One phenylalanine gives this site its character: it sits on a strand of the target with greasy neighbors around it and charged residues close by. The target is a ubiquitin-like domain-containing protein from unclassified Candidatus Arthromitus, possibly shown here as a single domain. The binder is an antibody Fv, a VH paired with a VL, and each chain is numbered sequentially as shown.

Target sequence: MVYIQVCIPEKNRIYDFKISTQLNIATLKSLILEAVYNVKYDNEFIRENYLFLSFNDNKKLEDDLTIDDYAIHNGEKFLLI

Starting design: VH: QVQLVQSGAEVKKPGSSVKVSCKASGGTFSRHAISWVRQAPGQGLEWMGWIILSSGETNYAQKFQGRVIITADESSNTAYMELNSLKSEDTAVYYCAKGGFASFSNYAIEYLTPIDIWGQGTMVTVSS VL: DIVLTQTPLSLPVSLGDQASISCRSSQSLLDSDGFSVYHWYLQKPGQSPKLLIYKVSNRESGVPDRFSGSGSGTDFTLKISRVEAEDLGVYFCSQRTFDLTTTFGAGTKLELK

The predicted pose of the binder on its target:
Amino acid sequence: MVYIQVCIPEKNRIYDFKISTQLNIATLKSLILEAVYNVKYDNEFIRENYLFLSFNDNKKLEDDLTIDDYAIHNGEKFLLI
Amino acid sequence: QVQLVQSGAEVKKPGSSVKVSCKASGGTFSRHAISWVRQAPGQGLEWMGWIILSSGETNYAQKFQGRVIITADESSNTAYMELNSLKSEDTAVYYCAKGGFASFSNYAIEYLTPIDIWGQGTMVTVSS
Amino acid sequence: DIVLTQTPLSLPVSLGDQASISCRSSQSLLDSDGFSVYHWYLQKPGQSPKLLIYKVSNRESGVPDRFSGSGSGTDFTLKISRVEAEDLGVYFCSQRTFDLTTTFGAGTKLELK
Repeated sequence: MVYIQVCIPEKNRIYDFKISTQLNIATLKSLILEAVYNVKYDNEFIRENYLFLSFNDNKKLEDDLTIDDYAIHNGEKFLLI
Repeated sequence: QVQLVQSGAEVKKPGSSVKVSCKASGGTFSRHAISWVRQAPGQGLEWMGWIILSSGETNYAQKFQGRVIITADESSNTAYMELNSLKSEDTAVYYCAKGGFASFSNYAIEYLTPIDIWGQGTMVTVSS
Repeated sequence: DIVLTQTPLSLPVSLGDQASISCRSSQSLLDSDGFSVYHWYLQKPGQSPKLLIYKVSNRESGVPDRFSGSGSGTDFTLKISRVEAEDLGVYFCSQRTFDLTTTFGAGTKLELK
């Protein structure tokens, strides 16, 4: 499990999550959106409309990769846009 | 817009039970936590417990363990709080409130956000 | 169990005063997860509580900038730089953990002198 912070500019808010390192980015995006927007979007809609970026350098995290693949540490901050 | 709407006020006798409902609307709530919090007249807030709507998983405050039963009907997005063996000191406004999120797949995720959406409250009066 | 101790329990003020409310947690100063889990709520008469400040110092949307939160370890403070009539009510500090257990302080009543 790892702690992350996710900034969602649409909500003007930063959200805290404790997540499995085995999650792929596509699943992570789906779960965050369900938690925050109270809606379960389909995968195609999410892929077309939301990017998951590293907060500090705006580099895109790829949907098929996992949290482990990026060596994410506790307290790391992201953008969901 | 997300809303929590609670059942109406109740007057109860000591020794009886009360069951308060809380309906969530304006979205999908299957993995979200609904908490119950009470406030006696002129007193502070007491957290009683939470439920995750989809799993039915609960966590009760120690003070209420054995007297409170929190249940859910996921299909209607409704949580219920039942308090048994009522005493006059159980006279309070009972709030449901939304905050928190959990997945029960192999990839657990927690959403550590404070309680941010509150129902309107349900007055429960316990008198002989 | 975690205990949150608020001081004062009653805070009489004049409009335009500064106000300061303290919350002390019974837990250790060490935060094992590195995240702050302390929040502030305002309950106006006849209303449900409303979130003011989350994670110690972050104002909820629509909360005026005269409200500020600060603190670290076990000691947390809510400040109001210039009290207005709409600010009167009961303020609660709160702690919430990842198992979603929640504790509230006893409340501080902000009221006119």

That phenylalanine is the target's Phe17. In the starting model, VH Ile109, in CDR-H3, packs against it and against the target's Ile19 and Leu31, while VH Tyr111 covers Tyr15, Phe17 and Ala35. Charge pairs surround this core: VH Arg31 with the target's Glu34, VH Asp116 and VL Glu60 with Arg13, and VL Lys55 with Asp16. All of this, the structures and the outcomes alike, is computed from predicted models judged at the binding interface; nothing has been measured. Each round edits the best design so far, called the parent.

What happens when T28V in CDR-H1 and N106R in CDR-H3, both in VH, are made together?

The pair underperforms the parent in silico, so the starting design stays the parent. Thr28 shares a backbone-to-backbone hydrogen bond with the target's Asn38; Val28 only packs against that residue. Asn106 merely grazes Ser20, and Arg106 holds no steady contact. A greasy valine may suit polar Asn38 poorly, but the round cannot separate the two edits.

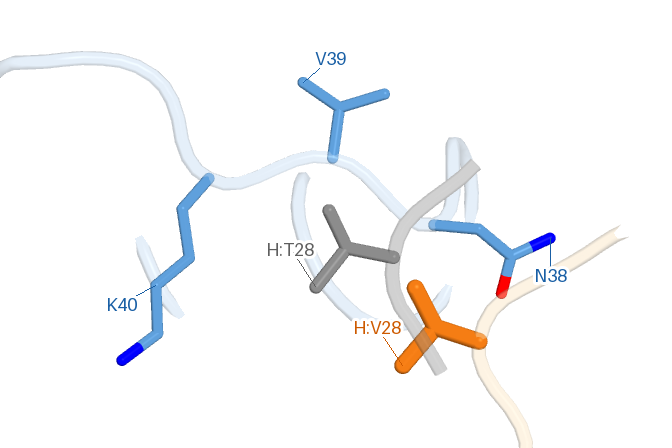
VH T28V, with the old side chain in gray, the new one in orange and the target's Asn38, Val39 and Lys40 in blue. Here and below, any dashes link polar atoms that lie close in one sampled model; the text follows the consensus of the predictions, so the two can differ.

What does the VH edit S105G, in CDR-H3, do?

It outperforms the parent in silico and becomes the new parent. Ser105 has no steady target contact, and Gly105 only brushes Leu31. The clearer changes are elsewhere: VH Glu110 gains a salt bridge with the target's Lys18 and VH Leu112 packs on Tyr3, while VH His32 loses a hydrogen bond to the backbone of Ala35. Glycine, lacking a side chain, may let the loop settle differently.

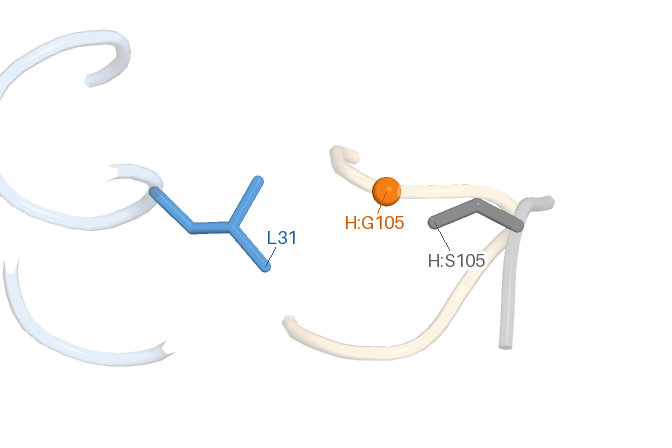
VH S105G, with the old binder laid onto the new pose and the target's Leu31 drawn.

In CDR-L1, how does the VL edit F35I fare?

It matches the parent in silico and is not carried forward. Phe35 packs on the target's Tyr3, Gln5 and Gly75, whereas Ile35 keeps no steady contact. Losing an aromatic ring's worth of packing at no predicted cost suggests that these contacts contribute little.

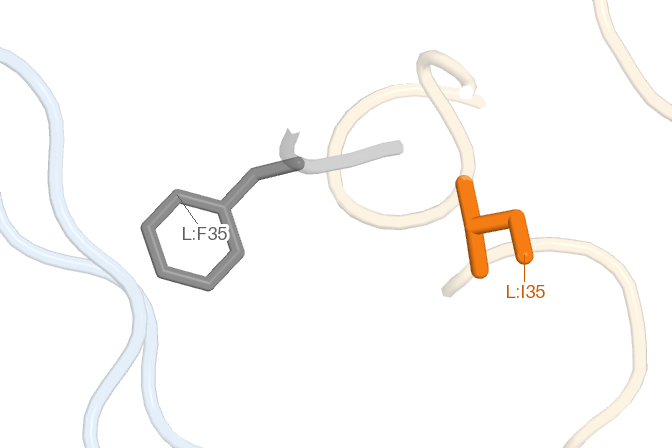
VL F35I, with the old binder laid onto the new pose and no target residue close enough to be drawn.

Can a small polar side chain stand in for the central isoleucine, as in the VH edit I109T?

I109T underperforms the parent by a wide margin in silico, and the parent stays. Ile109 packs on Phe17, Ile19, Leu31 and Ile32 of the target; Thr109 is left with a backbone-to-backbone hydrogen bond to Lys18. The pose shifts, and VH Phe104 loses its packing on Glu34 and Ala35, even as the CDR-H1 residues Thr28, Phe29 and His32 gain contacts. Threonine is probably too small and too polar to fill this greasy patch.

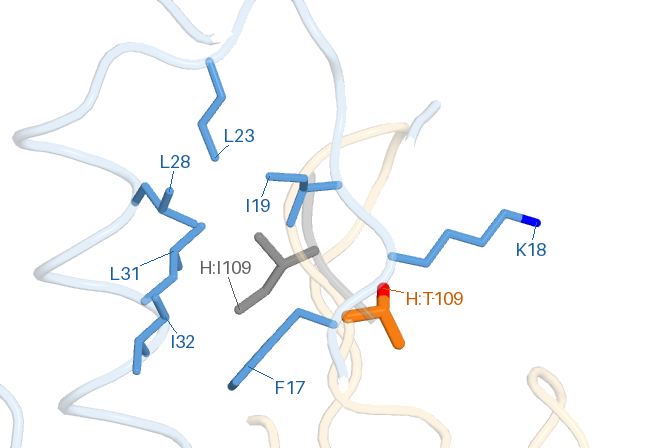
VH I109T beside the target's Phe17, Lys18, Ile19, Leu23, Leu28, Leu31 and Ile32.

What if an acidic residue in CDR-L1 becomes aromatic, through the VL edit D31F?

The design matches the parent in silico, and the parent is kept. Asp31 has no steady target contact, while Phe31 packs on Tyr3. The new aromatic contact brings no predicted gain, so added contact here seems to count for little.

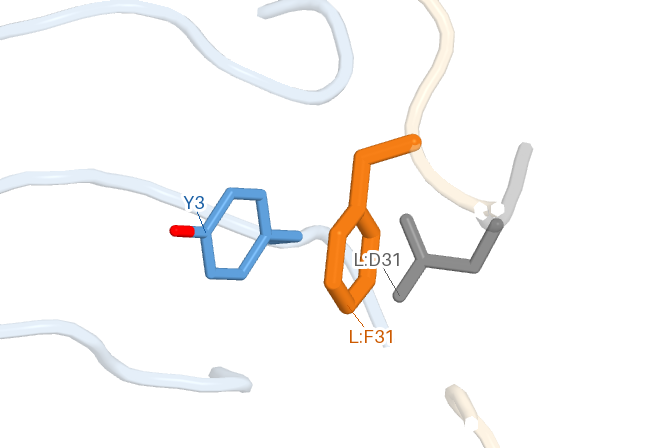
VL D31F, with the target's Tyr3 drawn.

What follows from exchanging a CDR-L2 lysine for tyrosine, the VL edit K55Y?

K55Y underperforms the parent by a wide margin in silico and is dropped. Lys55 both packs on the target's Asp16 and forms a salt bridge with it; Tyr55 still packs there but carries no positive charge. VH Asp116 gains a salt bridge with Arg13, and VL Phe98 comes away from Lys18. The missing charge opposite Asp16 is the likeliest reason.

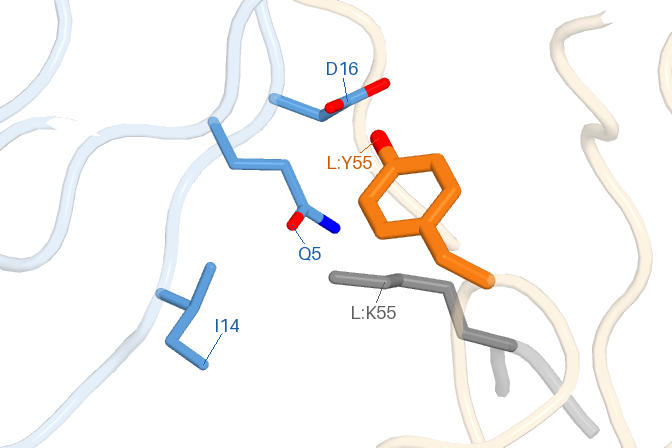
VL K55Y, with the target's Gln5, Ile14 and Asp16 drawn.

How does the VH edit L112N, which puts a polar side chain in CDR-H3, perform?

It underperforms the parent in silico, leaving the parent in place. Leu112 packs on the target's Tyr3, Asp16 and Phe17 and shares a backbone-to-backbone hydrogen bond with Asp16. Asn112 keeps a hydrogen bond and packing at Asp16 but gives up Tyr3 and Phe17. The pose also shifts, costing the VH Arg31 salt bridge with Glu34. Polar asparagine probably replaces greasy contact poorly.

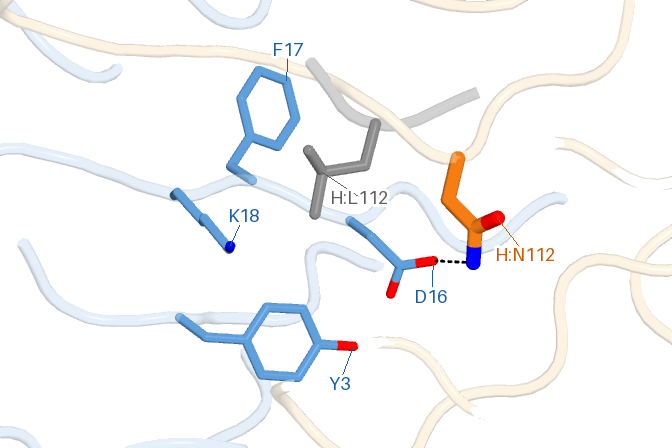
VH L112N beside the target's Tyr3, Asp16, Phe17 and Lys18.

Would a long, charged side chain do at the central position, as in the VH edit I109K?

I109K underperforms the parent by a wide margin in silico, and the parent is unchanged. The model gives no reliable placement for this design, so its contacts cannot be read. Burying a positive charge where Ile109 meets Phe17, Ile19, Leu31 and Ile32 is expected to be costly.

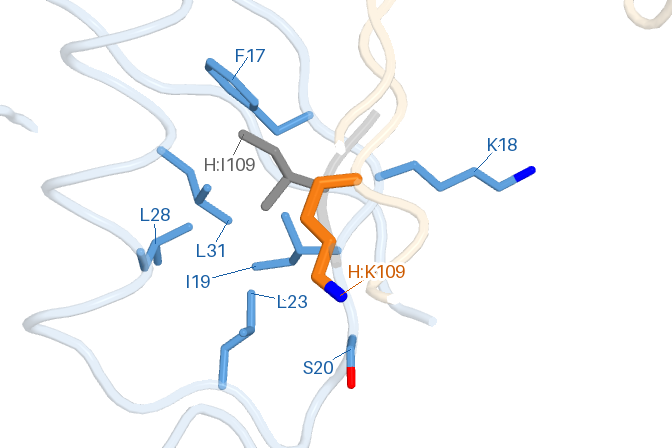
VH I109K, with the target's Phe17, Lys18, Ile19, Ser20, Leu23, Leu28 and Leu31 drawn.

What does CDR-H1 lose or gain with the VH edit R31M?

The edit underperforms the parent in silico and goes no further. Arg31 forms a salt bridge with the target's Glu34, and Met31 has no steady contact. VH His32 gains hydrogen bonds to Asn38 and to the backbone of Ala35, but VH Glu110 loses its salt bridge with Lys18. Uncharged methionine cannot answer Glu34's negative charge, which may explain the drop.

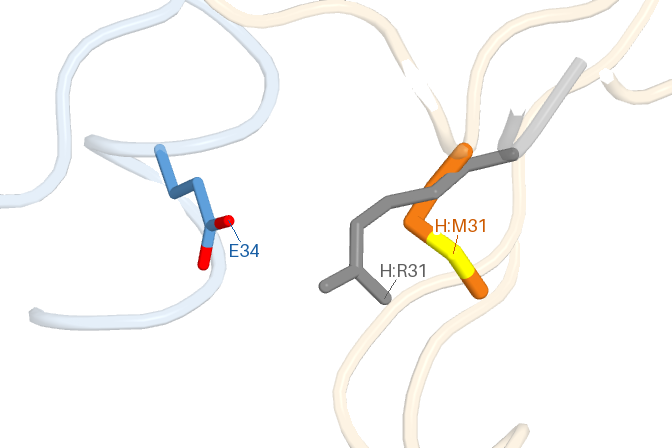
VH R31M, with the target's Glu34 drawn.

Is a longer polar side chain better suited to the center, as in the VH edit I109Q?

I109Q underperforms the parent by a wide margin in silico, and the parent stands. Gln109 trades the packing on Phe17, Ile19, Leu31 and Ile32 for a backbone-to-backbone hydrogen bond with Lys18. The pose shifts, and VH Ala108 loses its own backbone bond to Ser20 and its packing on Leu23. Gln109 is longer than Thr109 yet still polar, so size alone does not seem to be the problem.

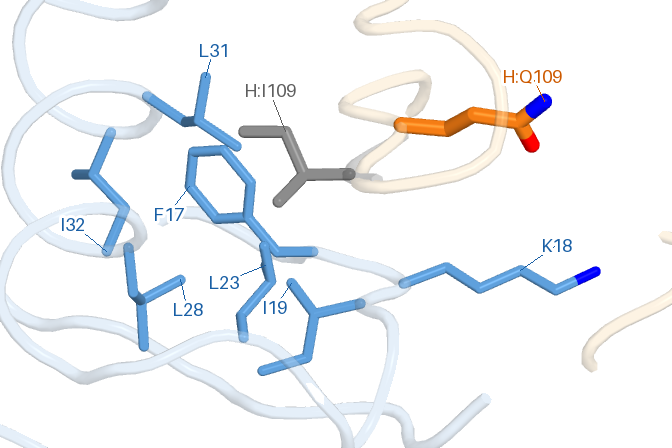
VH I109Q beside the target's Phe17, Lys18, Ile19, Leu23, Leu28, Leu31 and Ile32.

What do two new phenylalanines do together, Y107F in CDR-H3 of VH and D33F in CDR-L1 of VL?

Together they underperform the parent in silico, and neither is kept. Both gain local contact: Phe107 packs on the target's Leu23, where Tyr107 only grazes Met1, and Phe33 packs on Tyr3 and Asn74, which Asp33 scarcely meets. Meanwhile VH Phe104 leaves Glu34 and Ala35, and VH Ala108 leaves Leu23. The extra aromatic bulk may disturb the better-placed loop, though which edit is responsible stays open.

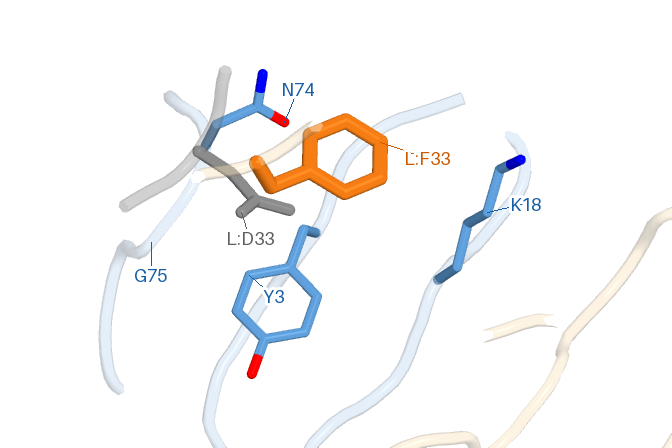
VL D33F, with the target's Tyr3, Lys18, Asn74 and Gly75 drawn.

What comes of pairing Y111L in CDR-H3 of VH with T101R in CDR-L3 of VL?

The pair outperforms the parent in silico, and both edits enter the new parent. Leu111 packs on the same target residues as Tyr111, namely Tyr15, Phe17 and Ala35, and residue 101 has no steady contact before or after. The contacts therefore do not explain the gain, and neither edit can claim it.

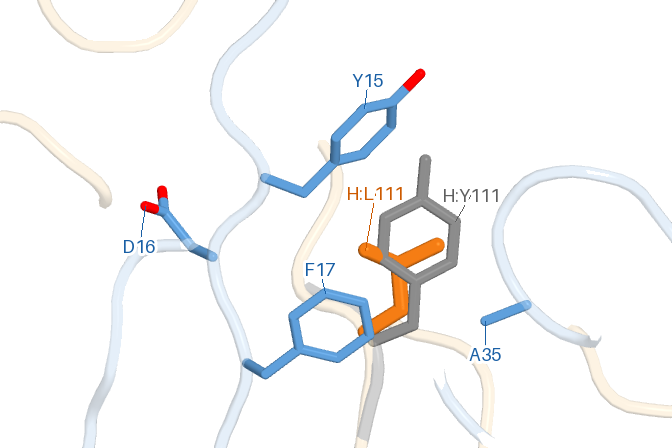
VH Y111L beside the target's Tyr15, Asp16, Phe17 and Ala35.

Does shortening an acid while keeping its charge matter, as in the VH edit E110D?

E110D underperforms the parent by a wide margin in silico and is not adopted. Glu110 packs on the target's Met1 and holds Lys18 through both a salt bridge and a backbone-to-backbone hydrogen bond. Asp110 loses all of this and only skims Asp16 and Phe17. The pose shifts, and VH Phe104 and Ala108 lose packing too. Aspartate's shorter reach is a plausible cause.

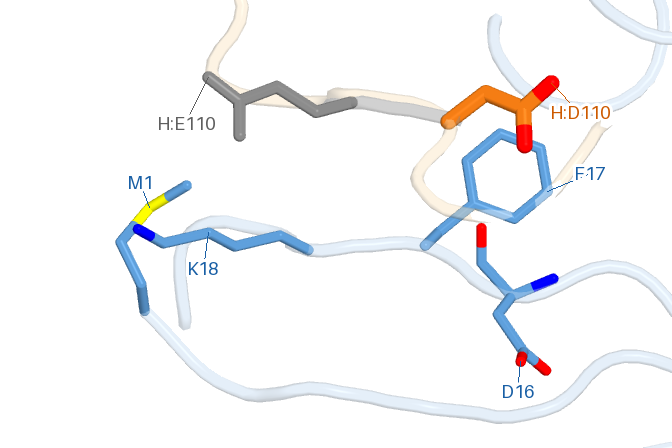
VH E110D, with the target's Met1, Asp16, Phe17 and Lys18 drawn.

Does the VL edit K55Y behave differently in this newer parent?

It again underperforms by a wide margin in silico, so the parent remains. Here Lys55 makes a salt bridge with Asp16 and a hydrogen bond to the backbone of Ile14; Tyr55 only packs on Asp16. The same inference holds in both backgrounds: Asp16 favors a positive charge opposite it.

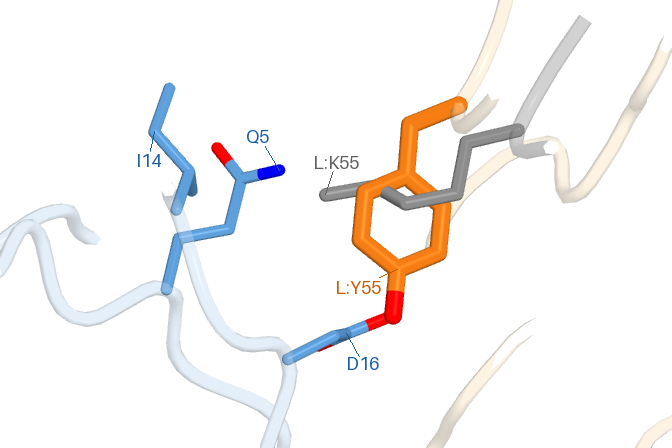
VL K55Y in the newer parent, with the target's Gln5, Ile14 and Asp16 drawn.

What does a larger, aromatic side chain do in CDR-H3, with the VH edit L112F?

L112F outperforms the parent in silico and becomes the new parent. Phe112 keeps the backbone-to-backbone hydrogen bond and the packing at Asp16, exchanging Tyr3 for Lys18. Nearby, VH Asp116 gains a salt bridge with Arg13, and VL Tyr54 packs on Arg13 and hydrogen-bonds to the backbone of Ile14. The broader greasy surface of phenylalanine may help here.

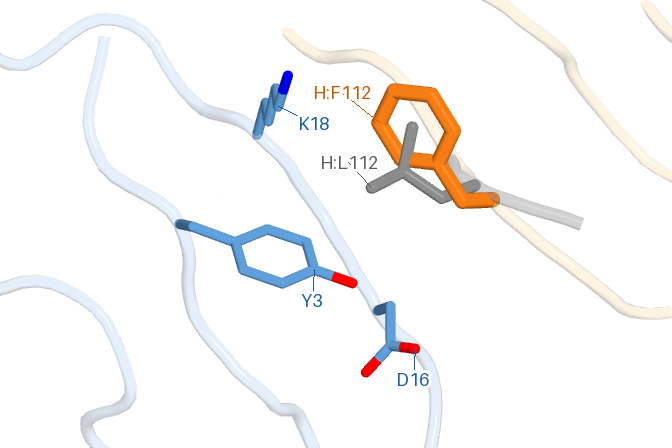
VH L112F, with the target's Tyr3, Asp16 and Lys18 drawn.

How much does the methyl group of the CDR-H1 threonine matter, as tested by the VH edit T28S?

T28S matches the parent in silico, which is retained. Thr28 packs on the target's Asn38, while the smaller Ser28 hardly reaches it. VH His32 gains a hydrogen bond to Asn38, which may make up the difference.

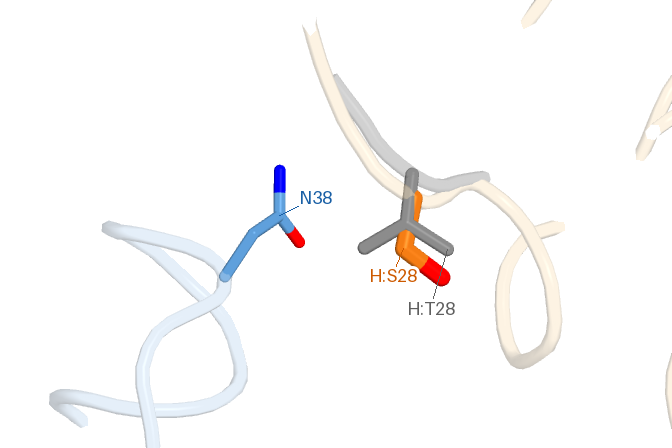
VH T28S, with the target's Asn38 drawn.

And what if T28Y in CDR-H1 of VH is combined with F35L in CDR-L1 of VL?

The combination matches the parent in silico and is not carried forward. Tyr28 packs on Asn38 as Thr28 does, and Leu35 extends Phe35's contact with Tyr3 to Gln5 and Asp16. Added contact at this edge again brings no predicted gain, although opposing effects of the two edits could cancel.

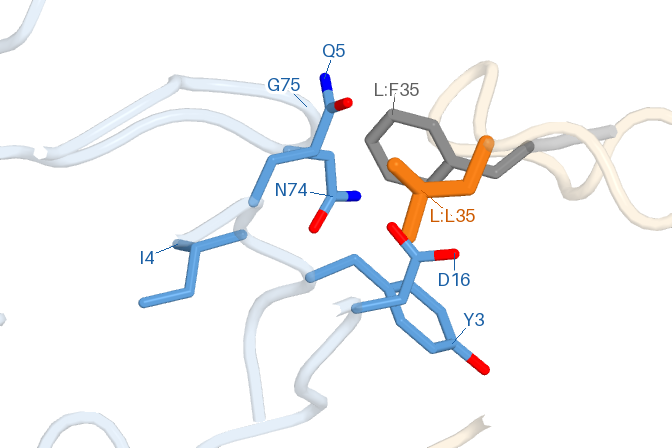
VL F35L beside the target's Tyr3, Ile4, Gln5, Asp16, Asn74 and Gly75.

The best design is therefore the starting one with S105G, Y111L and L112F in VH and T101R in VL. It outperforms the starting design by a wide margin in silico.

Final design: VH: QVQLVQSGAEVKKPGSSVKVSCKASGGTFSRHAISWVRQAPGQGLEWMGWIILSSGETNYAQKFQGRVIITADESSNTAYMELNSLKSEDTAVYYCAKGGFASFGNYAIELFTPIDIWGQGTMVTVSS VL: DIVLTQTPLSLPVSLGDQASISCRSSQSLLDSDGFSVYHWYLQKPGQSPKLLIYKVSNRESGVPDRFSGSGSGTDFTLKISRVEAEDLGVYFCSQRTFDLRTTFGAGTKLELK

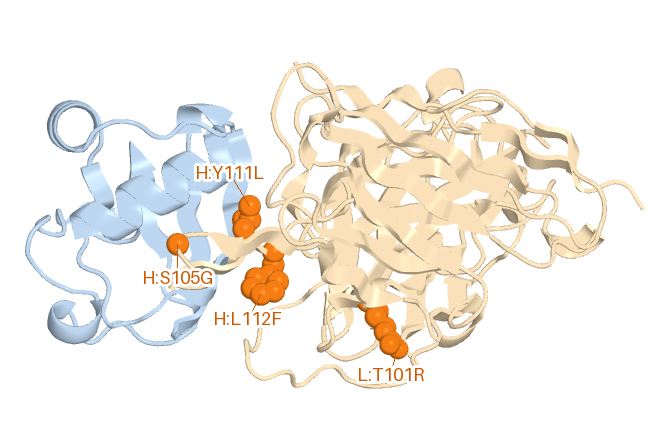
The whole final complex, with the target in pale blue, the binder in pale orange and the side chains that differ from the start as orange spheres.

What, then, does this target want from a binder? The predictions favor a greasy center: isoleucine at VH 109 against Phe17, Ile19, Leu31 and Ile32, where threonine, glutamine and lysine all fare far worse. At VH 112 they favor a hydrophobic side chain, phenylalanine over leucine and leucine over asparagine. Leucine at VH 111 is compatible with the best design, but its own effect is unproven because it arrives with T101R.

Around that center, charge and reach matter. Lysine at VL 55 suits Asp16, and tyrosine fails there twice. Glutamate at VH 110 is preferred to aspartate, although the final model keeps only its backbone bond to Lys18, not the salt bridge. Arginine at VH 31 is favored over methionine, yet its bond to Glu34 is also absent from the final model, so that lesson is softer. Glycine at VH 105 helps without a strong contact of its own.

The edges are more forgiving. VL 31 and 35 tolerate changes without clear benefit, as does VH 28 with serine, and with tyrosine in a paired edit. The thing to avoid is polarity or charge in the greasy center, or extra aromatic contact at the rim pursued for its own sake.